Student: Which surface of the target does this minibinder cover? The target is Regulator of G-protein signaling 1 from Neopterygii.

Target sequence: NIFSGLAGQIAFREFLKTEYSEENILFWLACEEYKKIKSTPKMISTANKIYTEFVQVEAPKQINIDCGTRENITKNISQPNINSFDNAQKMIYGLLARDCYPRFLKSEIYQSLLRR

Starting binder sequence: MLTLAEARDQLMQILHEEDVFTAQPGVSLDEQIAHYESIYRRSEEALANISDAPEFADYIEYFEELRDEAERKIDEVRARQ

Predicted complex (target, then binder):
């Protein structure tokens, strides 16, 4: 995926912060770690953290997903599973790949990364 | 204390060097360790010179991630020696 190297990932996050849109990549990364969790108690606690930080209405870092996707997560958050955020994560990846990443590749931040 | 511009410049230098380094073929284990030791040291130096004011919070986070990843990479490479 386009986020696997730490140097590129940090540069992209810095780019997104300058555009006030970092919540989407942070959510995507949190979901990748979430899917690696093997302990059910940790999965449940992490799911609730992701929900409160990124998904619920009034979340401090609310992501750009549609109301239907948000409602589906909300109604199932009391019994989360490893797939609870998959649809939202897919939607967010599409947004990042179509809109944000091409602009990042043309940004002064990315060009500075290449030319130092 | 670093200004915001200086913190950003130091960050971008480290990111560029890592990007160039990972593109190089045939890098010896000793060269890999030296590379990550340099990143570790420079990240620690930046952290020691950054104010805890809110506008620096992002740079603190980035330097902490770079330092922690450098440490992990050094451990990985030394395990292969």
């Amino acid at each position: 995926n386009i986020f696997s190297g730490l140097a590129g990932q940090i540069a992209f996050r810095e780019f997104l912060k300058t555009e006030y849109s970092e919540e989407n990549i942070l959510f995507w990364l949190a979901c990748e770690e979430y899917k690696k969790i093997k302990s059910t108690p940790k999965m449940i606690s992490t799911a609730n953290k992701i929900y409160t930080e990124f998904v619920q209405v009034e979340a401090p870092k609310q992501i750009n997903i549609d109301c239907g996707t948000r409602e589906n997560i909300t109604k199932n958050i009391s019994q989360p599973n490893i797939n609870s955020f998959d649809n939202a994560q897919k939607m967010i990846y599409g947004l990042l790949a179509r809109d944000c990443y091409p602009r990042f590749l043309k940004s002064e931040i990315y060009q500075s990364l290449l030319r130092r | 204390m670093l200004t915001l511009a200086e913190a950003r410049d130091q960050l971008m230098q480290i990111l560029h060097e890592e990007d160039v380094f990972t593109a190089q073929p045939g890098v010896s284990l000793d060269e890999q360790i030296a590379h990550y030791e340099s990143i570790y040291r420079r990240s620690e130096e930046a952290l020691a010179n950054i104010s805890d004011a809110p506008e620096f919070a992002d740079y603190i986070e980035y330097f902490e991630e770079l330092r922690d990843e450098a440490e992990r990479k050094i451990d990985e490479v030394r395990a292969r020696q």

Tutor: It covers a mostly helical patch. One stretch of the target offers nonpolar L6, A7, I10 and A11 beside charged R13, E14 and K17. Another offers I109, S112 and L113, followed by R116 in a loop. The binder meets them with helices 1 and 3. All structures and binding effects here are computed, not measured.

Student: Does H16F in the binder make its association with the target less stable?

Tutor: Yes, the predicted association is far less stable. H16, on helix 1, rests against the target's L113 and R116 and hydrogen bonds to their backbone. With phenylalanine, no reliable bound arrangement emerges. It keeps a ring but has no nitrogens to form those bonds, which may be why. The starting sequence remains our working design.

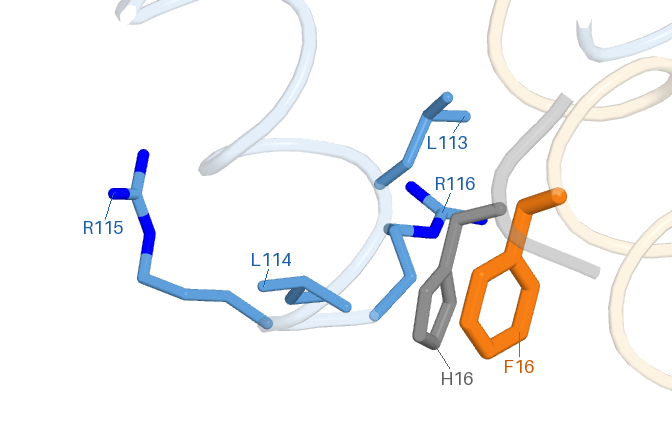
H16F is shown near target L113, L114, R115 and R116, with the old side chain gray, the new one orange and the target's residues blue. Dashes in these pictures mark polar contacts in a single prediction; a bond that most other predictions lack is treated as absent in the text.

Student: I'm thinking about L66M for the binder. Worth it?

Tutor: Probably not; binding is predicted to fall sharply. L66, on helix 3, lies against the target's I10, and the methionine variant has no clear placement. Both side chains are nonpolar, so leucine's branched, less flexible shape may be what matters.

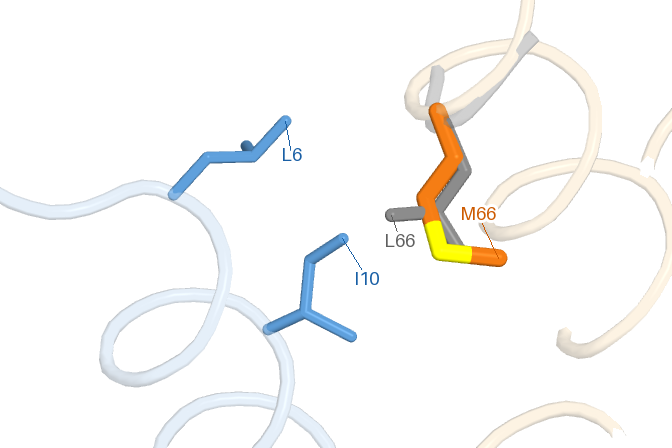
Binder substitution L66M is shown with target L6 and I10.

Student: Comment on whether R8Y favours or disfavours binding.

Tutor: It disfavours predicted binding. R8, on helix 1, only grazes the target's E14 and I109, yet with tyrosine the binder's position becomes uncertain. Such faint contacts do not explain the loss well. The working design is unchanged.

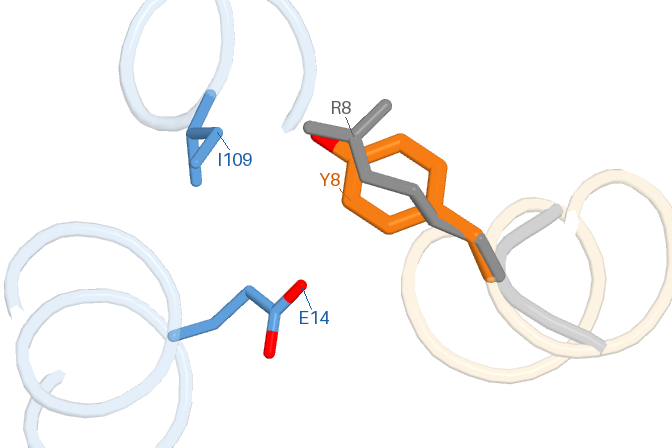
R8Y is laid onto the earlier design's pose, beside target E14 and I109.

Student: I wonder whether E65Q makes this a weaker binder.

Tutor: Not weaker, just about equivalent in the prediction. E65, on helix 3, forms a salt bridge with the target's R13, whereas neutral glutamine leans on the target's L6. The new contact may offset the lost one. With no clear gain, E65 stays.

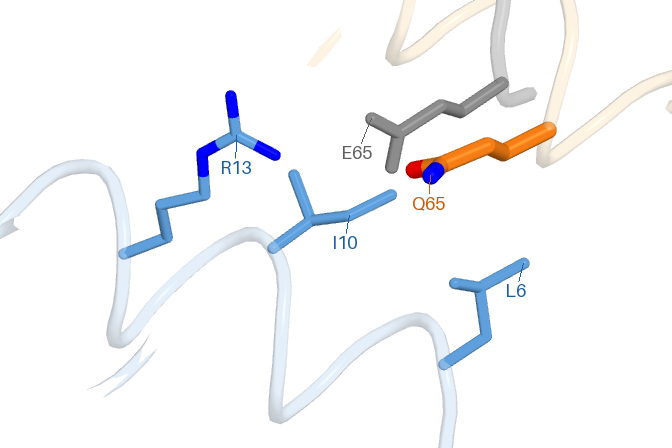
E65Q appears with target L6, I10 and R13.

Student: Can you tell me whether D58T damages the interface?

Tutor: No, it is predicted to benefit binding. D58, on helix 3, lies against the target's K17 and pairs with its charge. Threonine keeps the packing and replaces the salt bridge with a hydrogen bond. A neutral side chain may cost less to withdraw from water while still giving the lysine a polar partner. D58T joins the working design.

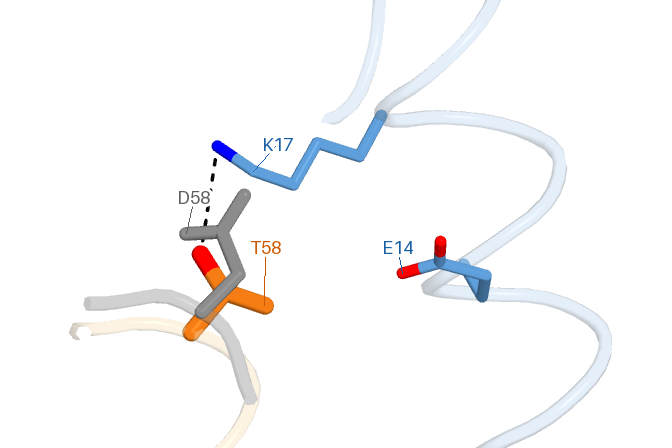
D58T is shown beside target E14 and K17.

Student: How's binding affected by D9W?

Tutor: Negatively, and by a large predicted margin. D9, on helix 1, makes a salt bridge with R116 in the target's loop. The tryptophan variant cannot be placed with confidence. Lost charge, added bulk or both could be responsible, and D9 stays.

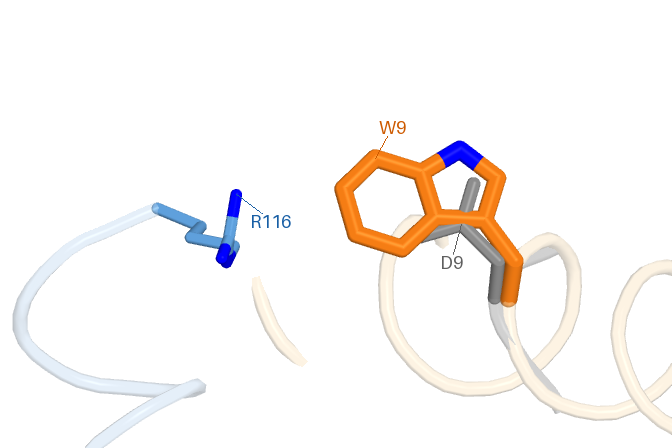
D9W is shown with target R116.

Student: Do R8K and H16Y together make the association less stable?

Tutor: Yes, much less stable, as modelled. In the current working design, R8 forms a salt bridge with the target's E14 and touches its I109, while H16 still bonds to the target backbone. The variant has no dependable bound structure and is set aside. Lysine keeps the charge, so the bulky tyrosine is the likelier culprit given H16F, but the pair does not separate their effects.

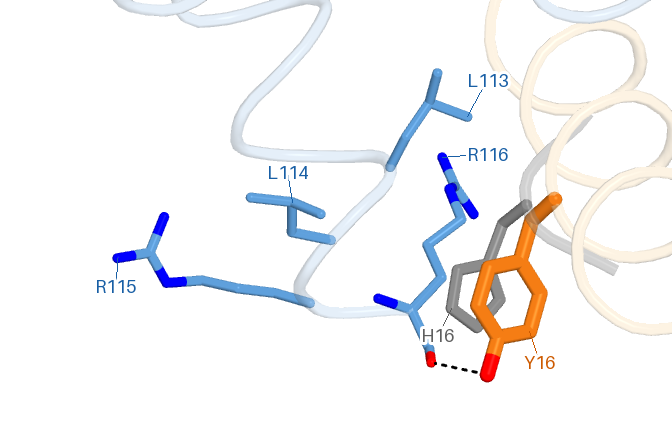
H16Y is shown among target L113, L114, R115 and R116.

Student: What about D9L? Is it worth making?

Tutor: Probably not; a steep fall in binding is expected. The salt bridge to the target's R116 disappears, and leucine finds no lasting contact in its place. Since leucine and tryptophan differ in size and both fare badly, the missing negative charge is the simplest explanation.

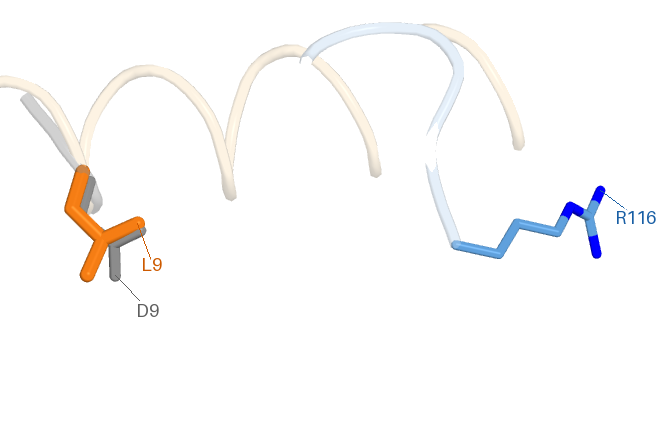
D9L appears beside target R116.

Student: Does E69F favour or disfavour binding?

Tutor: It favours binding in the prediction. Position 69, on helix 3, contacts the target's L6 both before and after. The partner is the same, but a nonpolar ring is probably a better neighbour for leucine than a charged carboxylate. E69F is carried forward with D58T.

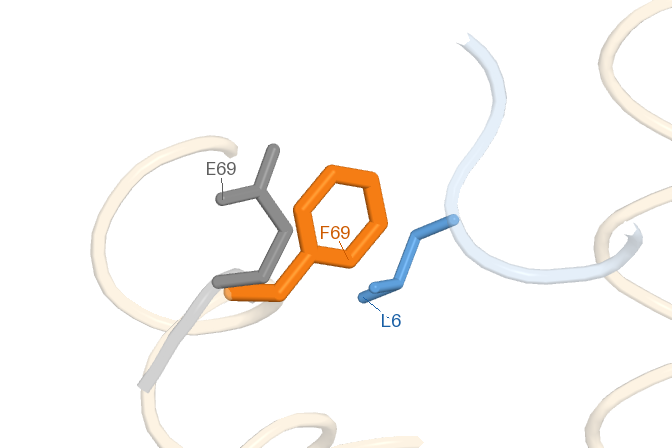
E69F is shown with target L6.

Student: Might you tell me if Y59A makes this a weaker binder?

Tutor: Yes, it is predicted to be far weaker. Y59, on helix 3, sits against the target's E14 and hydrogen bonds to it. With alanine, the binding arrangement is unresolved. A methyl group has neither the reach nor the hydroxyl of tyrosine, and either loss could matter. Y59 stays.

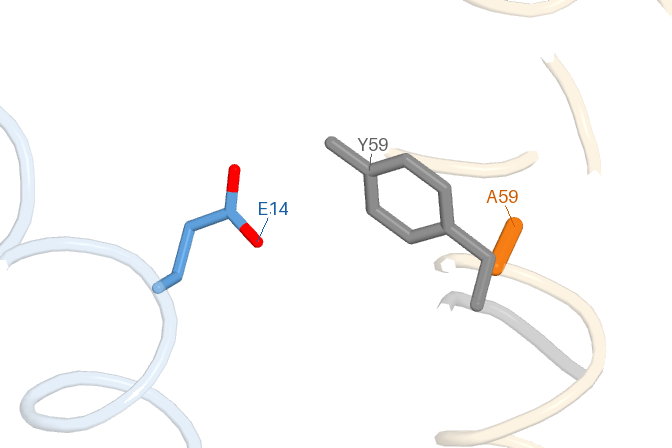
Y59A is shown with target E14.

Student: Would L15V damage the interface?

Tutor: Yes, binding is expected to suffer badly. L15, on helix 1, nestles among the target's A7, I10 and A11. Valine keeps A7 and I10 but exchanges A11 for L113. Elsewhere, binder M12 loses target S112, and binder Q13 loses target R116. The shorter side chain, which also suits helices less well, may shift how helix 1 sits. The working design keeps leucine.

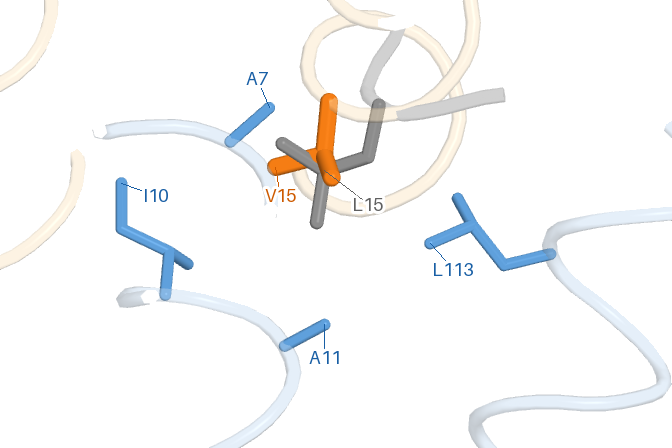
L15V appears with target A7, I10, A11 and L113.

Student: How's binding affected by H16F now that T58 and F69 are present?

Tutor: Negatively, with another large predicted loss. H16 still packs and hydrogen bonds at the target's L113 and R116, and phenylalanine again leaves the complex poorly defined. The gains on helix 3 apparently cannot make up for this loss on helix 1.

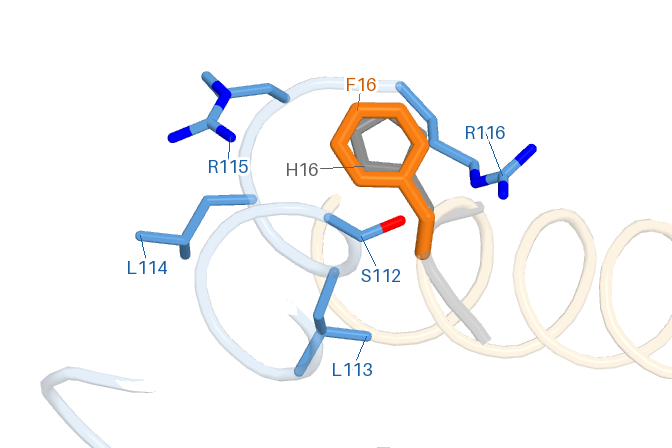
H16F is laid onto the earlier design's pose, with target S112, L113, L114, R115 and R116.

Student: Does combining R8Y with Q13W make the association less stable?

Tutor: No, the computed association becomes more stable. Y8 gives up arginine's salt bridge to the target's E14 and only brushes E14, I109 and R116. Binder Y59 also stops packing against E14, though its hydrogen bond remains. At position 13, on helix 1, tryptophan takes over glutamine's contact with the target's R116.

A broad aromatic ring can lie well against arginine, and R8Y alone is unfavourable in the starting design, so Q13W plausibly supplies the gain. No variant isolates it, however, so the credit belongs to the pair. Both enter the working design.

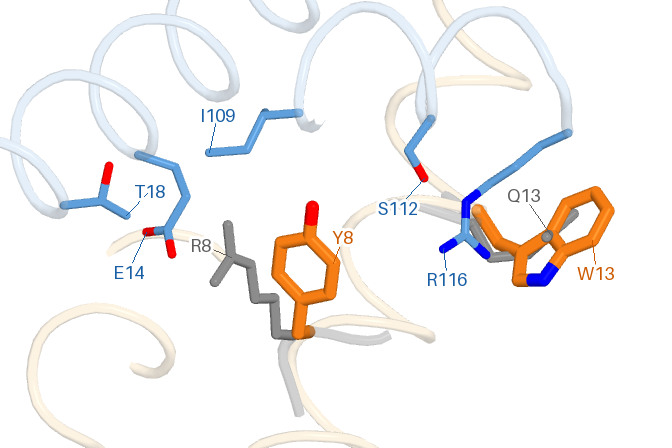
R8Y and Q13W are shown with target E14, T18, I109, S112 and R116.

Student: I'm considering L11Y with L66Y. Worth it?

Tutor: Probably not; predicted binding drops a long way. L11 on helix 1 and L66 on helix 3 both press on the target's I10, and with tyrosines there is no convincing bound pose. Larger rings with polar tips may crowd this nonpolar spot, though either substitution could be responsible. Both leucines stay.

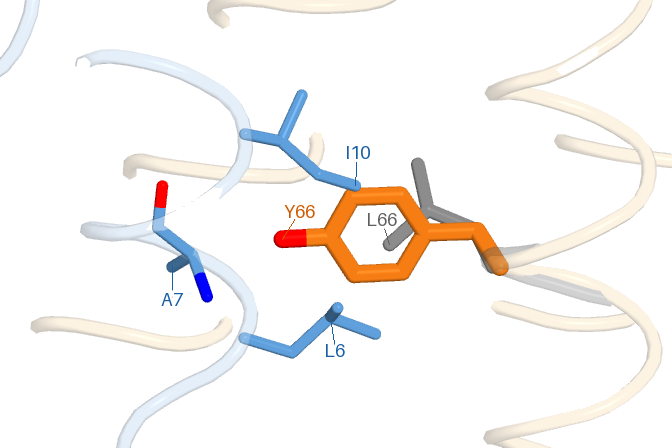
L66Y is laid onto the earlier design's pose, near target L6, A7 and I10.

Student: Tell me whether H16L favours or disfavours binding.

Tutor: It strongly disfavours binding, as modelled. Here H16 rests on the target's R116 and bonds to the backbone of L113 and R116, while the leucine variant has no settled placement. Phenylalanine, tyrosine and leucine all lack histidine's ring nitrogens, which suggests that this site needs well-placed hydrogen bonding as well as bulk. H16 stays.

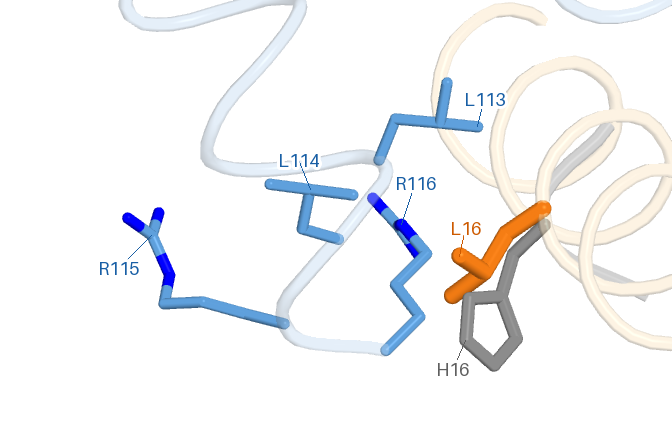
H16L is laid onto the earlier design's pose, beside target L113, L114, R115 and R116.

Student: I wonder whether L11Q with Y62I makes this a weaker binder.

Tutor: Yes, a much weaker one in the prediction. L11 contacts the target's I10. Y62, on helix 3, spans the target's I10, R13 and E14, hydrogen bonding to both the side chain and backbone of E14. How the variant would sit is unclear. Glutamine brings polarity to a nonpolar contact, and isoleucine removes the ring and hydroxyl, so either could hurt. Neither is kept.

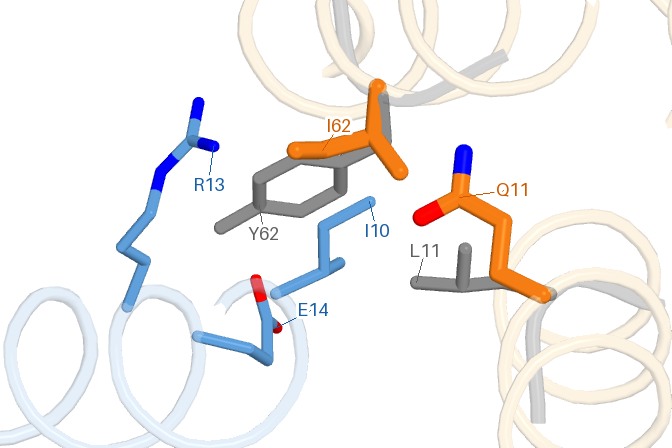
Y62I and L11Q are laid onto the earlier design's pose, with target I10, R13 and E14.

Student: Which design is best overall?

Tutor: The one carrying R8Y, Q13W, D58T and E69F. Its predicted binding is far better than that of the start, and its interface is modelled with confidence.

Final binder sequence: MLTLAEAYDQLMWILHEEDVFTAQPGVSLDEQIAHYESIYRRSEEALANISDAPEFATYIEYFEELRDFAERKIDEVRARQ

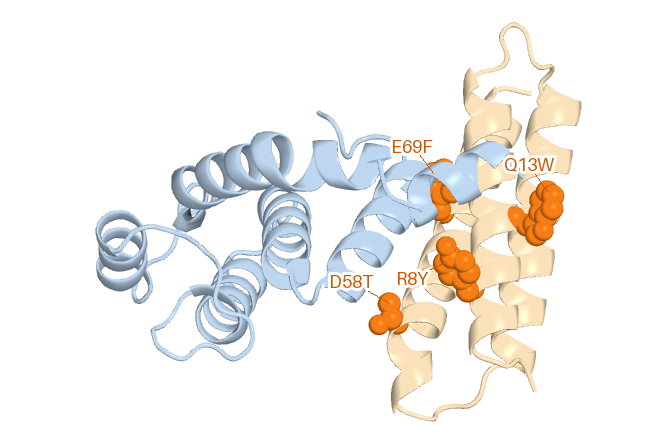
The whole final complex is shown with the target pale blue, the binder pale orange and the side chains that differ from the start as orange spheres.

Student: So what does this target want from a binder?

Tutor: The predictions favour a closely fitted nonpolar centre with specific polar partners around it. Binder leucines 11, 15 and 66 gather around the target's I10, and phenylalanine at 69 suits its L6. Binder M12 covers the target's I109, S112 and L113, though no variant tests it. Tyrosines at 59 and 62 hydrogen bond to the target's E14. Around the target's R116, the favoured set is aspartate at 9 for the charge, histidine at 16 for the backbone, and tryptophan at 13 for packing, the last supported only together with Y8.

Salt bridges appear to differ in value: threonine is preferred to aspartate at 58, and glutamine does about as well as glutamate at 65, but nonpolar replacements at 9 are costly. The predictions also argue against replacing H16 with aromatic or aliphatic bulk, trimming Y59 to alanine, or reshaping the central leucines, even with substitutions as mild-looking as L15V or L66M.